# A two-helix minibinder against a MOSC domain-containing protein

The surface we are looking at is a mostly helical patch on a MOSC domain-containing protein from Rhabdothermincola, with leucines at its center and charged side chains around the rim. A 65-residue minibinder lays two helices across it. Nothing here has been made or tested in a laboratory: every structure and binding effect is a prediction.

Target sequence: MTTAGGDRPEGTGGEDLLGVHLERIRQAPADHGIVELVVRRPAVDQREVLDEAQLDIASGLVGDSWSTRSSSRRPEGPDPDRQLTLVSARVMELLAGPRDRWPEAGDQLYVDLDLSEANLPPGSRLAIGETLIEITAQPHRGCAKFSRRFGADAVRLVNSPIGCALRLRGVNARVVRGGAIRRGDTISKA

Starting binder: NKKLKKILSILFKIYEVLVKALKKVSKAGSGSGNSKESKKIKKILKMLIEIVEDMIISVMRKQRQ

A model of the two together, with the target as the first chain:
């Protein structure tokens, strides 16, 4: 057994009819994971899959539309506690299937890491290369856009008690230290 | 496909009922005087909830195939 906070054994393939999907999600690495996909959202409904990106304290993922979002109720600008989103790669396999559909979720970092509240309470910090990000308390919930892309049942699941506990929709974060990140980088508890 | 959608709808309803039941049993304000029996009921409800959660996910995956 190699899964308690560590790597999963290779070769976990094969179809299992006994409903082990939550267990697969729970067994994602707790401490040292992998950035599987990096997606920039330059405009509404536009997605760019990147091999390399820059994180910046002020603008988040550089070139992403978060930094340009207007908020008449926030004179400071866009909500810094929603600057960057992460979602579990194992969850995306479940909800979206093939990787080429994952960018439709609208998240920026797709990671093989246990994103549950128990593993990464708000305030937890993660290092990716020289960069540092912090999990915020702002919840990441399924919405009308998510429902349009993945269906009402997916929204119902991610917003359910287990969906919230495991953060099946994903998690919000902010950049604490900027720098380059790359697909394939290790993402680790700091 | 339509049959799987109906099964999912039923499973989500069962899930909701079980979660509400667990909440009710867990509240101290419900007036339960037998904490040993309350712990047994909580354990059973948690087991049933996990079973239904796995069933929901299994059906959702099947619906995608």
């Amino acid at each position: 057994m190699t899964t308690a906070g560590g790597d999963r054994p290779e070769g976990t393939g094969g179809e299992d009819l006994l409903g082990v999907h939550l267990e697969r999600i729970r067994q994602a690495p707790a401490d040292h994971g992998i950035v599987e996909l990096v997606v920039r959202r330059p405009a509404v409904d536009q997605r760019e899959v990147l091999d390399e990106a820059q994180l910046d304290i002020a603008s988040g993922l550089v070139g992403d539309s978060w930094s340009t979002r207007s908020s008449s109720r926030r004179p400071e600008g866009p909500d810094p506690d929603r600057q960057l989103t992460l979602v579990s790669a194992r969850v995306m396999e479940l909800l979206a299937g093939p990787r080429d559909r994952w960018p439709e979720a609208g998240d920026q970092l797709y990671v093989d890491l246990d994103l549950s509240e128990a593993n990464l309470p708000p305030g937890s910090r993660l290092a990716i290369g020289e960069t540092l990000i912090e999990i915020t308390a702002q919840p990441h919930r399924g919405c009308a856009k998510f429902s349009r892309r993945f269906g009402a049942d997916a929204v119902r699941l991610v917003n359910s008690p287990i969906g919230c506990a495991l953060r099946l929709r994903g998690v919000n974060a902010r950049v604490v230290r900027g720098g380059a990140i790359r697909r394939g980088d290790t993402i680790s508890k700091a | 496909n339509k049959k799987l959608k109906k099964i999912l709808s039923i499973l989500f309803k069962i899930y909701e009922v079980l979660v509400k039941a667990l909440k009710k049993v867990s509240k101290a304000g419900s007036g339960s005087g037998n904490s040993k029996e309350s712990k047994k009921i909580k354990k059973i409800l948690k087991m049933l909830i996990e079973i239904v959660e796995d069933m929901i996910i299994s059906v959702m995956r099947k619906q995608r195939q």

On the binder's first helix, Phe12 lies against target Asp153, Arg156 and Leu157, and Tyr15 reaches target Pro161 and Ile162. On its second, Ile57, Met60 and Arg61 together cover target His21, Leu22, Leu94 and Leu157. Each round alters the best design so far and is compared with it.

## Round 1: Ser58Tyr

With Ser58Tyr, on the second helix, the design is predicted to bind much more tightly. The serine only grazes target His21, whereas the tyrosine rests against target Asp16. Binder Asp54 and Met55 also gain contact with target Leu18, while contacts with target Leu22, Ala96 and Ser160 slip elsewhere. The larger ring probably extends the interface along this edge. We carry Tyr58 forward.

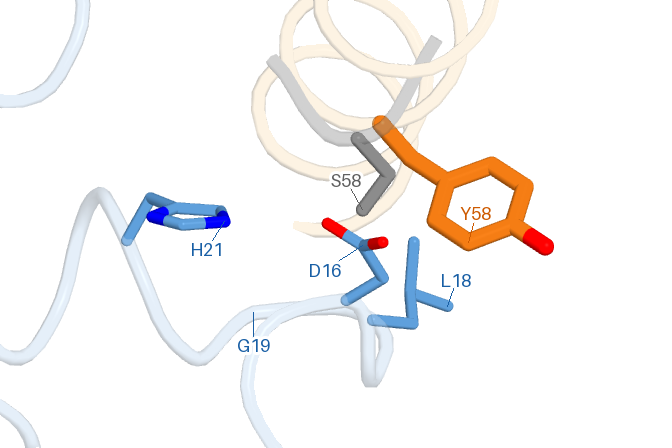
Ser58Tyr beside target Asp16, Leu18, Gly19 and His21, with the old side chain gray, the new one orange and target residues blue. These views use one predicted model apiece and draw its polar contacts as dashes; some don't hold up in repeat predictions, and the text doesn't count them.

## Round 2: Ile57Gly

Ile57Gly gives a far poorer predicted binder. The isoleucine sits among target His21, Leu22, Leu94 and Leu157; with glycine, the binder cannot be placed reliably. Removing the side chain likely leaves a hydrophobic hollow empty and loosens the second helix.

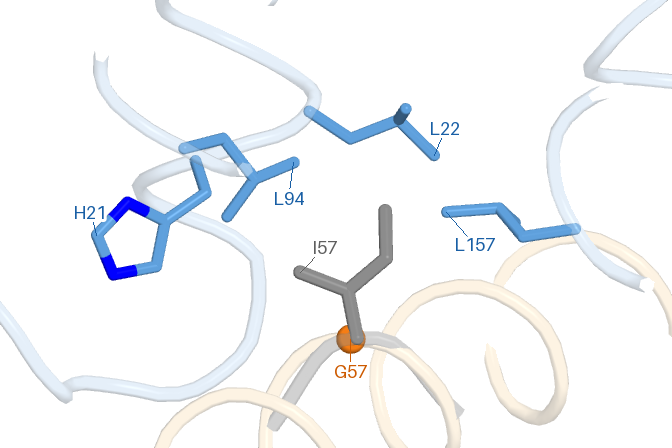
Ile57Gly, overlaid on the earlier pose, with target His21, Leu22, Leu94 and Leu157.

## Round 3: Val19Tyr and Arg61Asp

Together, Val19Tyr and Arg61Asp are computed to be strongly unfavorable. Beforehand, Val19 on the first helix touches target Pro161, while Arg61 on the second hydrogen-bonds to target His21 and leans on Leu94. Afterward, no dependable pose emerges. Added bulk or reversed charge could be responsible; this pair cannot separate them.

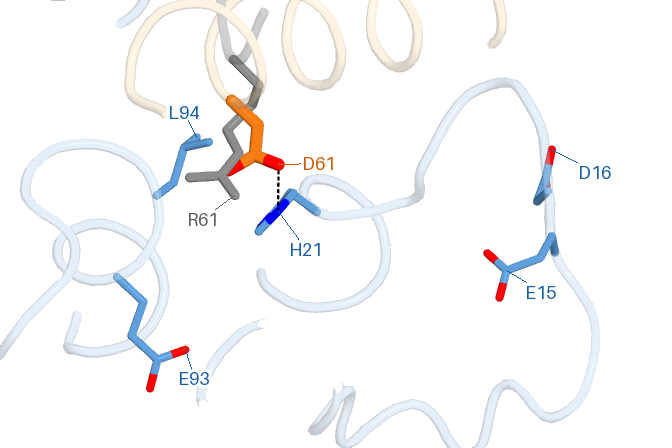
Arg61Asp with target Glu15, Asp16, His21, Glu93 and Leu94.

## Round 4: Glu53Gly

Next comes Glu53Gly, which is far inferior by the score. The glutamate lies against target Ile162, presumably through its methylene groups, and the variant's placement is uncertain. Glycine may cost both that packing and some stability in the second helix.

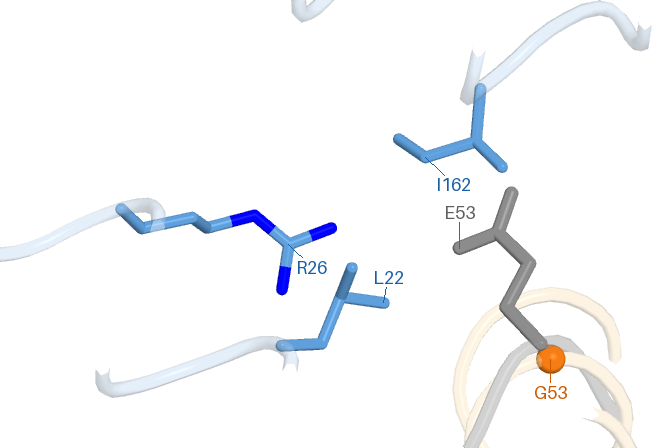
Glu53Gly, superimposed on the earlier pose, near target Leu22, Arg26 and Ile162.

## Round 5: Tyr15Asn

The Tyr15Asn variant is predicted to bind much more weakly. Tyrosine covers target Pro161 and hydrogen-bonds to the backbone of Ile162; asparagine, probably too short, makes no lasting contact. The second helix gains interactions, including a salt bridge from binder Glu50 to target Arg26, but Asp54 and Met55 let go of target Leu18.

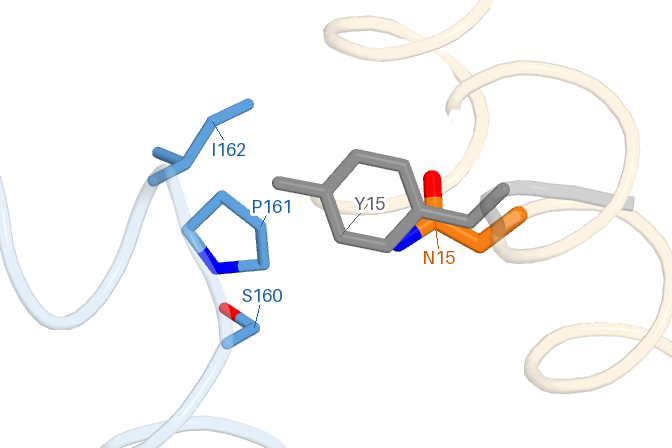
Tyr15Asn beside target Ser160, Pro161 and Ile162.

## Round 6: Ser9Trp

Ser9Trp, on the first helix, makes a much poorer predicted binder. The serine just brushes target Arg156, and with tryptophan the complex has no trustworthy arrangement. So light a contact explains little, though the large ring may simply not fit.

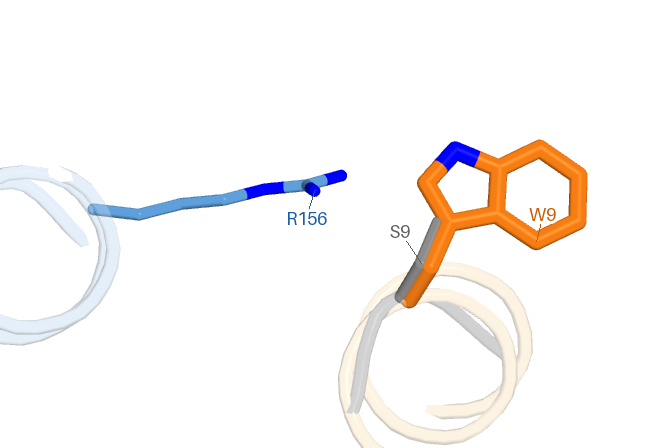
Ser9Trp, overlaid on the earlier pose, next to target Arg156.

## Round 7: Tyr15Met

The substitution Tyr15Met is computed to be highly unfavorable. Where tyrosine engages target Pro161 and Ile162, methionine yields no reliable pose. Taken with asparagine, this suggests that neither polarity nor hydrophobicity alone replaces a ring tipped with a hydroxyl.

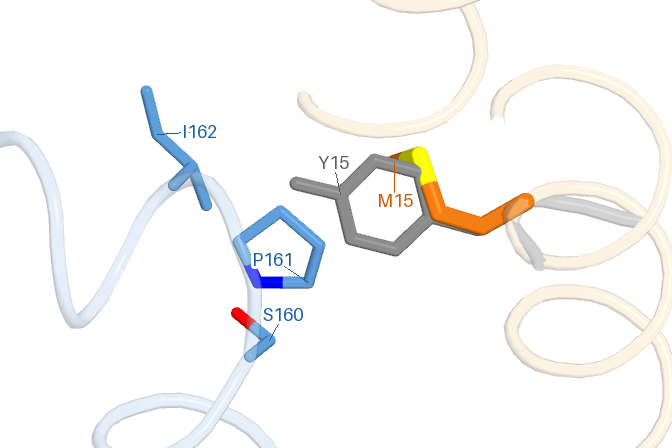
Tyr15Met, placed on the earlier pose, with target Ser160, Pro161 and Ile162.

## Round 8: Arg61Glu

With Arg61Glu alone, the design is predicted to bind far more weakly. The arginine's contacts with target His21 and Leu94 disappear, the glutamate finds no steady partner, and the binder adopts a different pose. Repulsion from nearby target acids such as Glu93 is a plausible cause, and could also apply to the earlier aspartate.

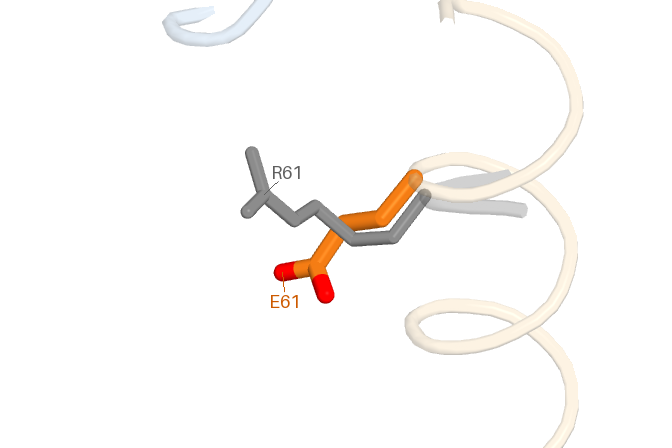
Arg61Glu, with the old binder laid onto the new pose and no target residue close enough to draw.

## Round 9: Phe12Tyr

Phe12Tyr is much inferior by the score. The phenylalanine nestles against target Arg156 and Leu157, and one added hydroxyl leaves the binder without a convincing placement. Perhaps that spot offers neither room nor a partner for a polar tip.

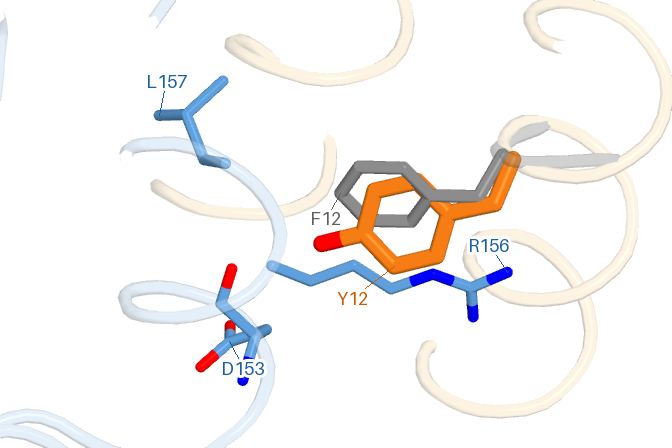
Phe12Tyr, superimposed on the earlier pose, with target Asp153, Arg156 and Leu157.

## Round 10: Ile51Arg and Ile57Phe

Combining Ile51Arg and Ile57Phe on the second helix gives a better predicted binder. Position 51 has no steady target contact before or after. Phe57 gives up target His21, keeps Leu22, Leu94 and Leu157, and also reaches Ile25, Ile162 and Leu168. Elsewhere, binder Gln63 gains a hydrogen bond to target Asp153, and Arg64 meets target Ala96.

Fuller occupation of the hydrophobic hollow is an attractive explanation, consistent with the glycine result, but neither substitution is tried alone. Both enter the best design so far.

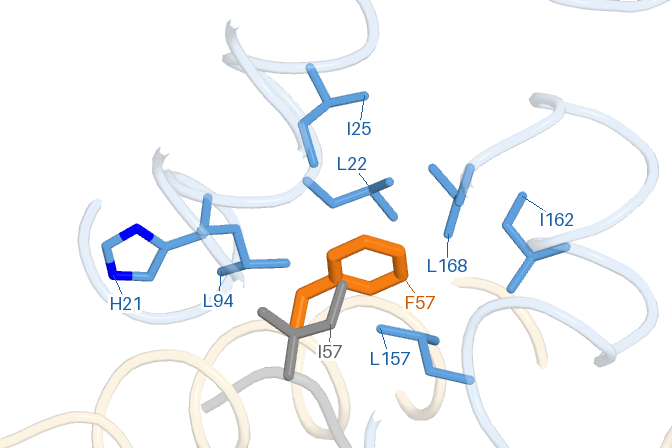
Ile57Phe among target His21, Leu22, Ile25, Leu94, Leu157, Ile162 and Leu168.

## Round 11: Val19Trp and Met60Phe

Val19Trp with Met60Phe leaves predicted binding about the same. Trp19 touches target Pro161 as valine does. Phe60, on the second helix, keeps the methionine's contacts with target Asp153, Ala154 and Leu157 and adds Leu94 and Leu95. Binder Arg64, however, trades interactions at target Leu94, Ala96 and Gly97 for backbone hydrogen bonds to Leu95 and Phe150 and a salt bridge with Asp153. Gains and losses may cancel, and the pair is not kept.

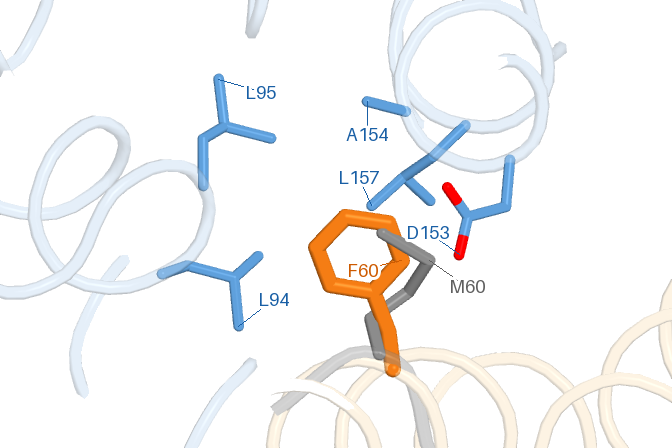
Met60Phe with target Leu94, Leu95, Asp153, Ala154 and Leu157.

## Round 12: Lys13Asp and Met60Phe

Pairing Lys13Asp with Met60Phe is computed to be roughly neutral. On the first helix, Lys13 hardly reaches target Arg156, while Asp13 forms a salt bridge with it. Phe60 again spreads onto target Leu94 and Leu95, and binder Arg64 again shifts. Target Asp16 pairs with binder Arg51 but also comes close to the like-charged Asp54. Exposed salt bridges often add little because water competes for them, which may apply here. We keep neither substitution.

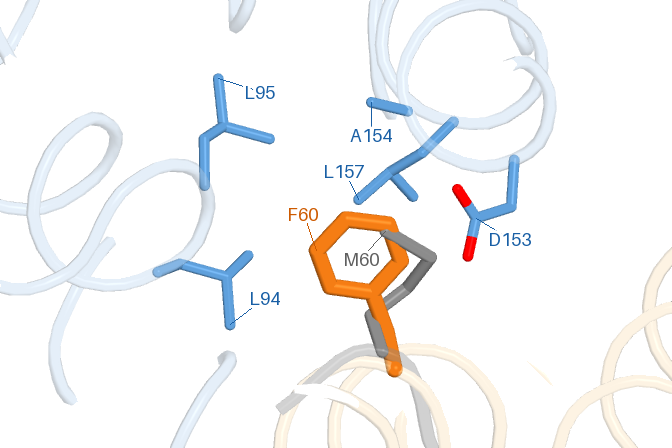
Met60Phe beside target Leu94, Leu95, Asp153, Ala154 and Leu157.

## Round 13: Tyr15Asp and Asp54Gly

A design carrying Tyr15Asp and Asp54Gly is predicted to bind far more weakly. Tyr15 engages target Pro161 and Ile162, and Asp54, on the second helix, lies over target Leu18 and Gly19; replacing both leaves the pose unresolved. The earlier rounds suggest that losing the tyrosine could suffice, so the role of Asp54 stays open.

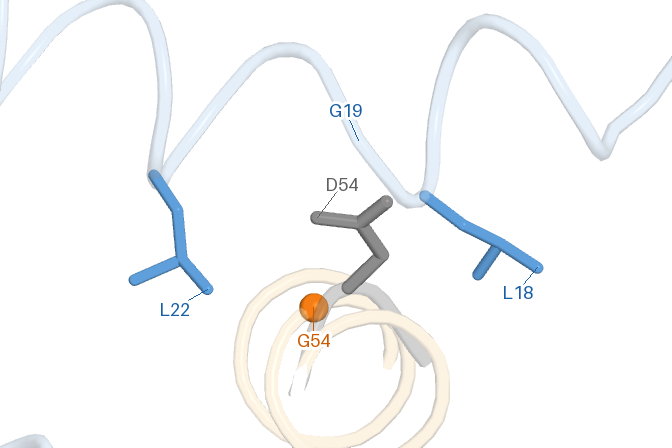
Asp54Gly near target Leu18, Gly19 and Leu22.

## Round 14: Met60Phe and Arg61Lys

Met60Phe plus Arg61Lys comes out about level by the score. Lysine preserves the arginine's packing against target His21 and Leu94. Phe60 makes its broader contacts, while binder Arg64 again leaves target Ala96 and Gly97 and changes its backbone partners. The design is not carried forward.

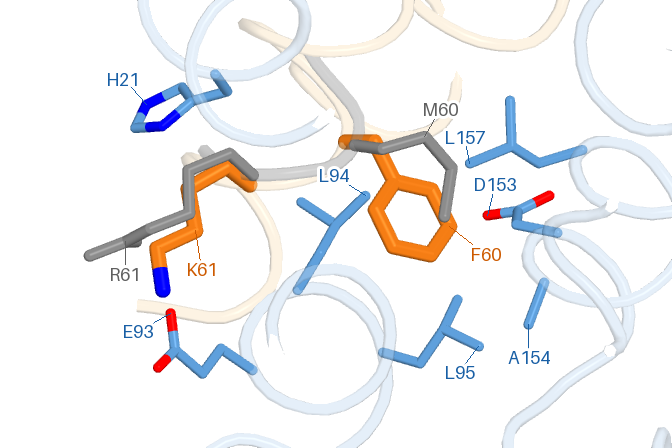
Met60Phe and Arg61Lys with target His21, Glu93, Leu94, Leu95, Asp153, Ala154 and Leu157.

## Round 15: Arg61Lys

By itself, Arg61Lys is predicted to bind about as tightly as the best design so far. Both side chains rest on target His21 and Leu94, so a long, positive residue seems sufficient. This also implies that Met60Phe contributes little net change in the previous round. Arginine stays.

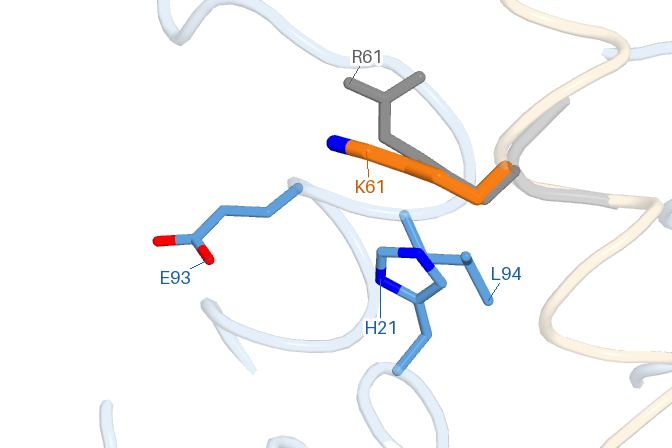
Arg61Lys beside target His21, Glu93 and Leu94.

## Round 16: Glu53Leu and Ile56Leu

Glu53Leu and Ile56Leu, both on the second helix, together give a far poorer predicted binder. Glu53 contacts target Ile162 and Ile56 skims target Leu157, but the double variant cannot be positioned with confidence. Like glycine, leucine removes a negative charge near target Arg26, which might matter. The contacts do not establish that, and the change at position 56 could contribute.

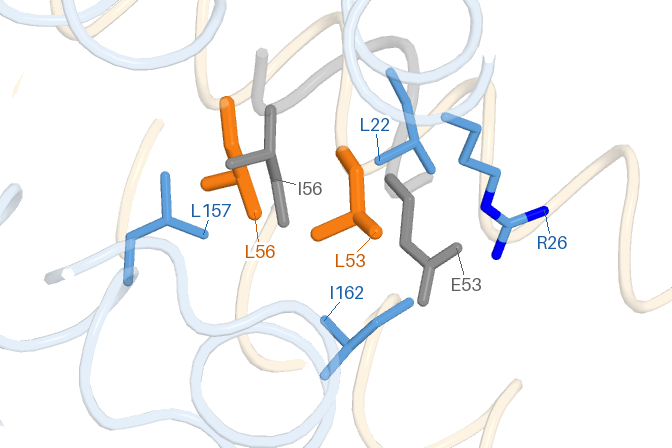
Glu53Leu and Ile56Leu, overlaid on the earlier pose, with target Leu22, Arg26, Leu157 and Ile162.

## What this target wants from a binder

The best design overall comes from round 10 and carries Ile51Arg, Ile57Phe and Ser58Tyr. It has a confidently modelled interface and is predicted to bind much more tightly than the starting binder.

Final binder: NKKLKKILSILFKIYEVLVKALKKVSKAGSGSGNSKESKKIKKILKMLIERVEDMIFYVMRKQRQ

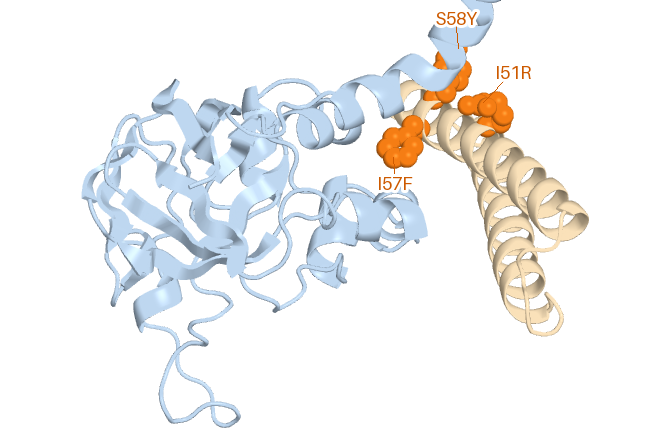
The whole final complex, with the target pale blue, the binder pale orange and side chains that differ from the start as orange spheres.

On the binder's second helix, the predictions favor a large hydrophobic residue at 57, filling the hollow around target Leu22, Leu94 and Leu157; the best design has phenylalanine there, introduced alongside Arg51. They favor tyrosine at 58, which now rests on target Leu17 and Leu18, arginine or lysine at 61, and keeping Glu53 against target Ile162. Position 60 accepts methionine or phenylalanine.

On the first helix, they favor Phe12 against target Arg156 and Leu157, and Tyr15 for its ring on target Pro161 and its hydrogen bond to the Ile162 backbone.

They argue against glycine at 53 or 57, an acid at 61, tryptophan at 9, tyrosine at 12 and smaller replacements for Tyr15. Extra salt bridges at the rim bring no clear predicted gain in the combinations tried. What the predictions favor most is a well-filled hydrophobic center, flanked by closely fitting aromatic rings.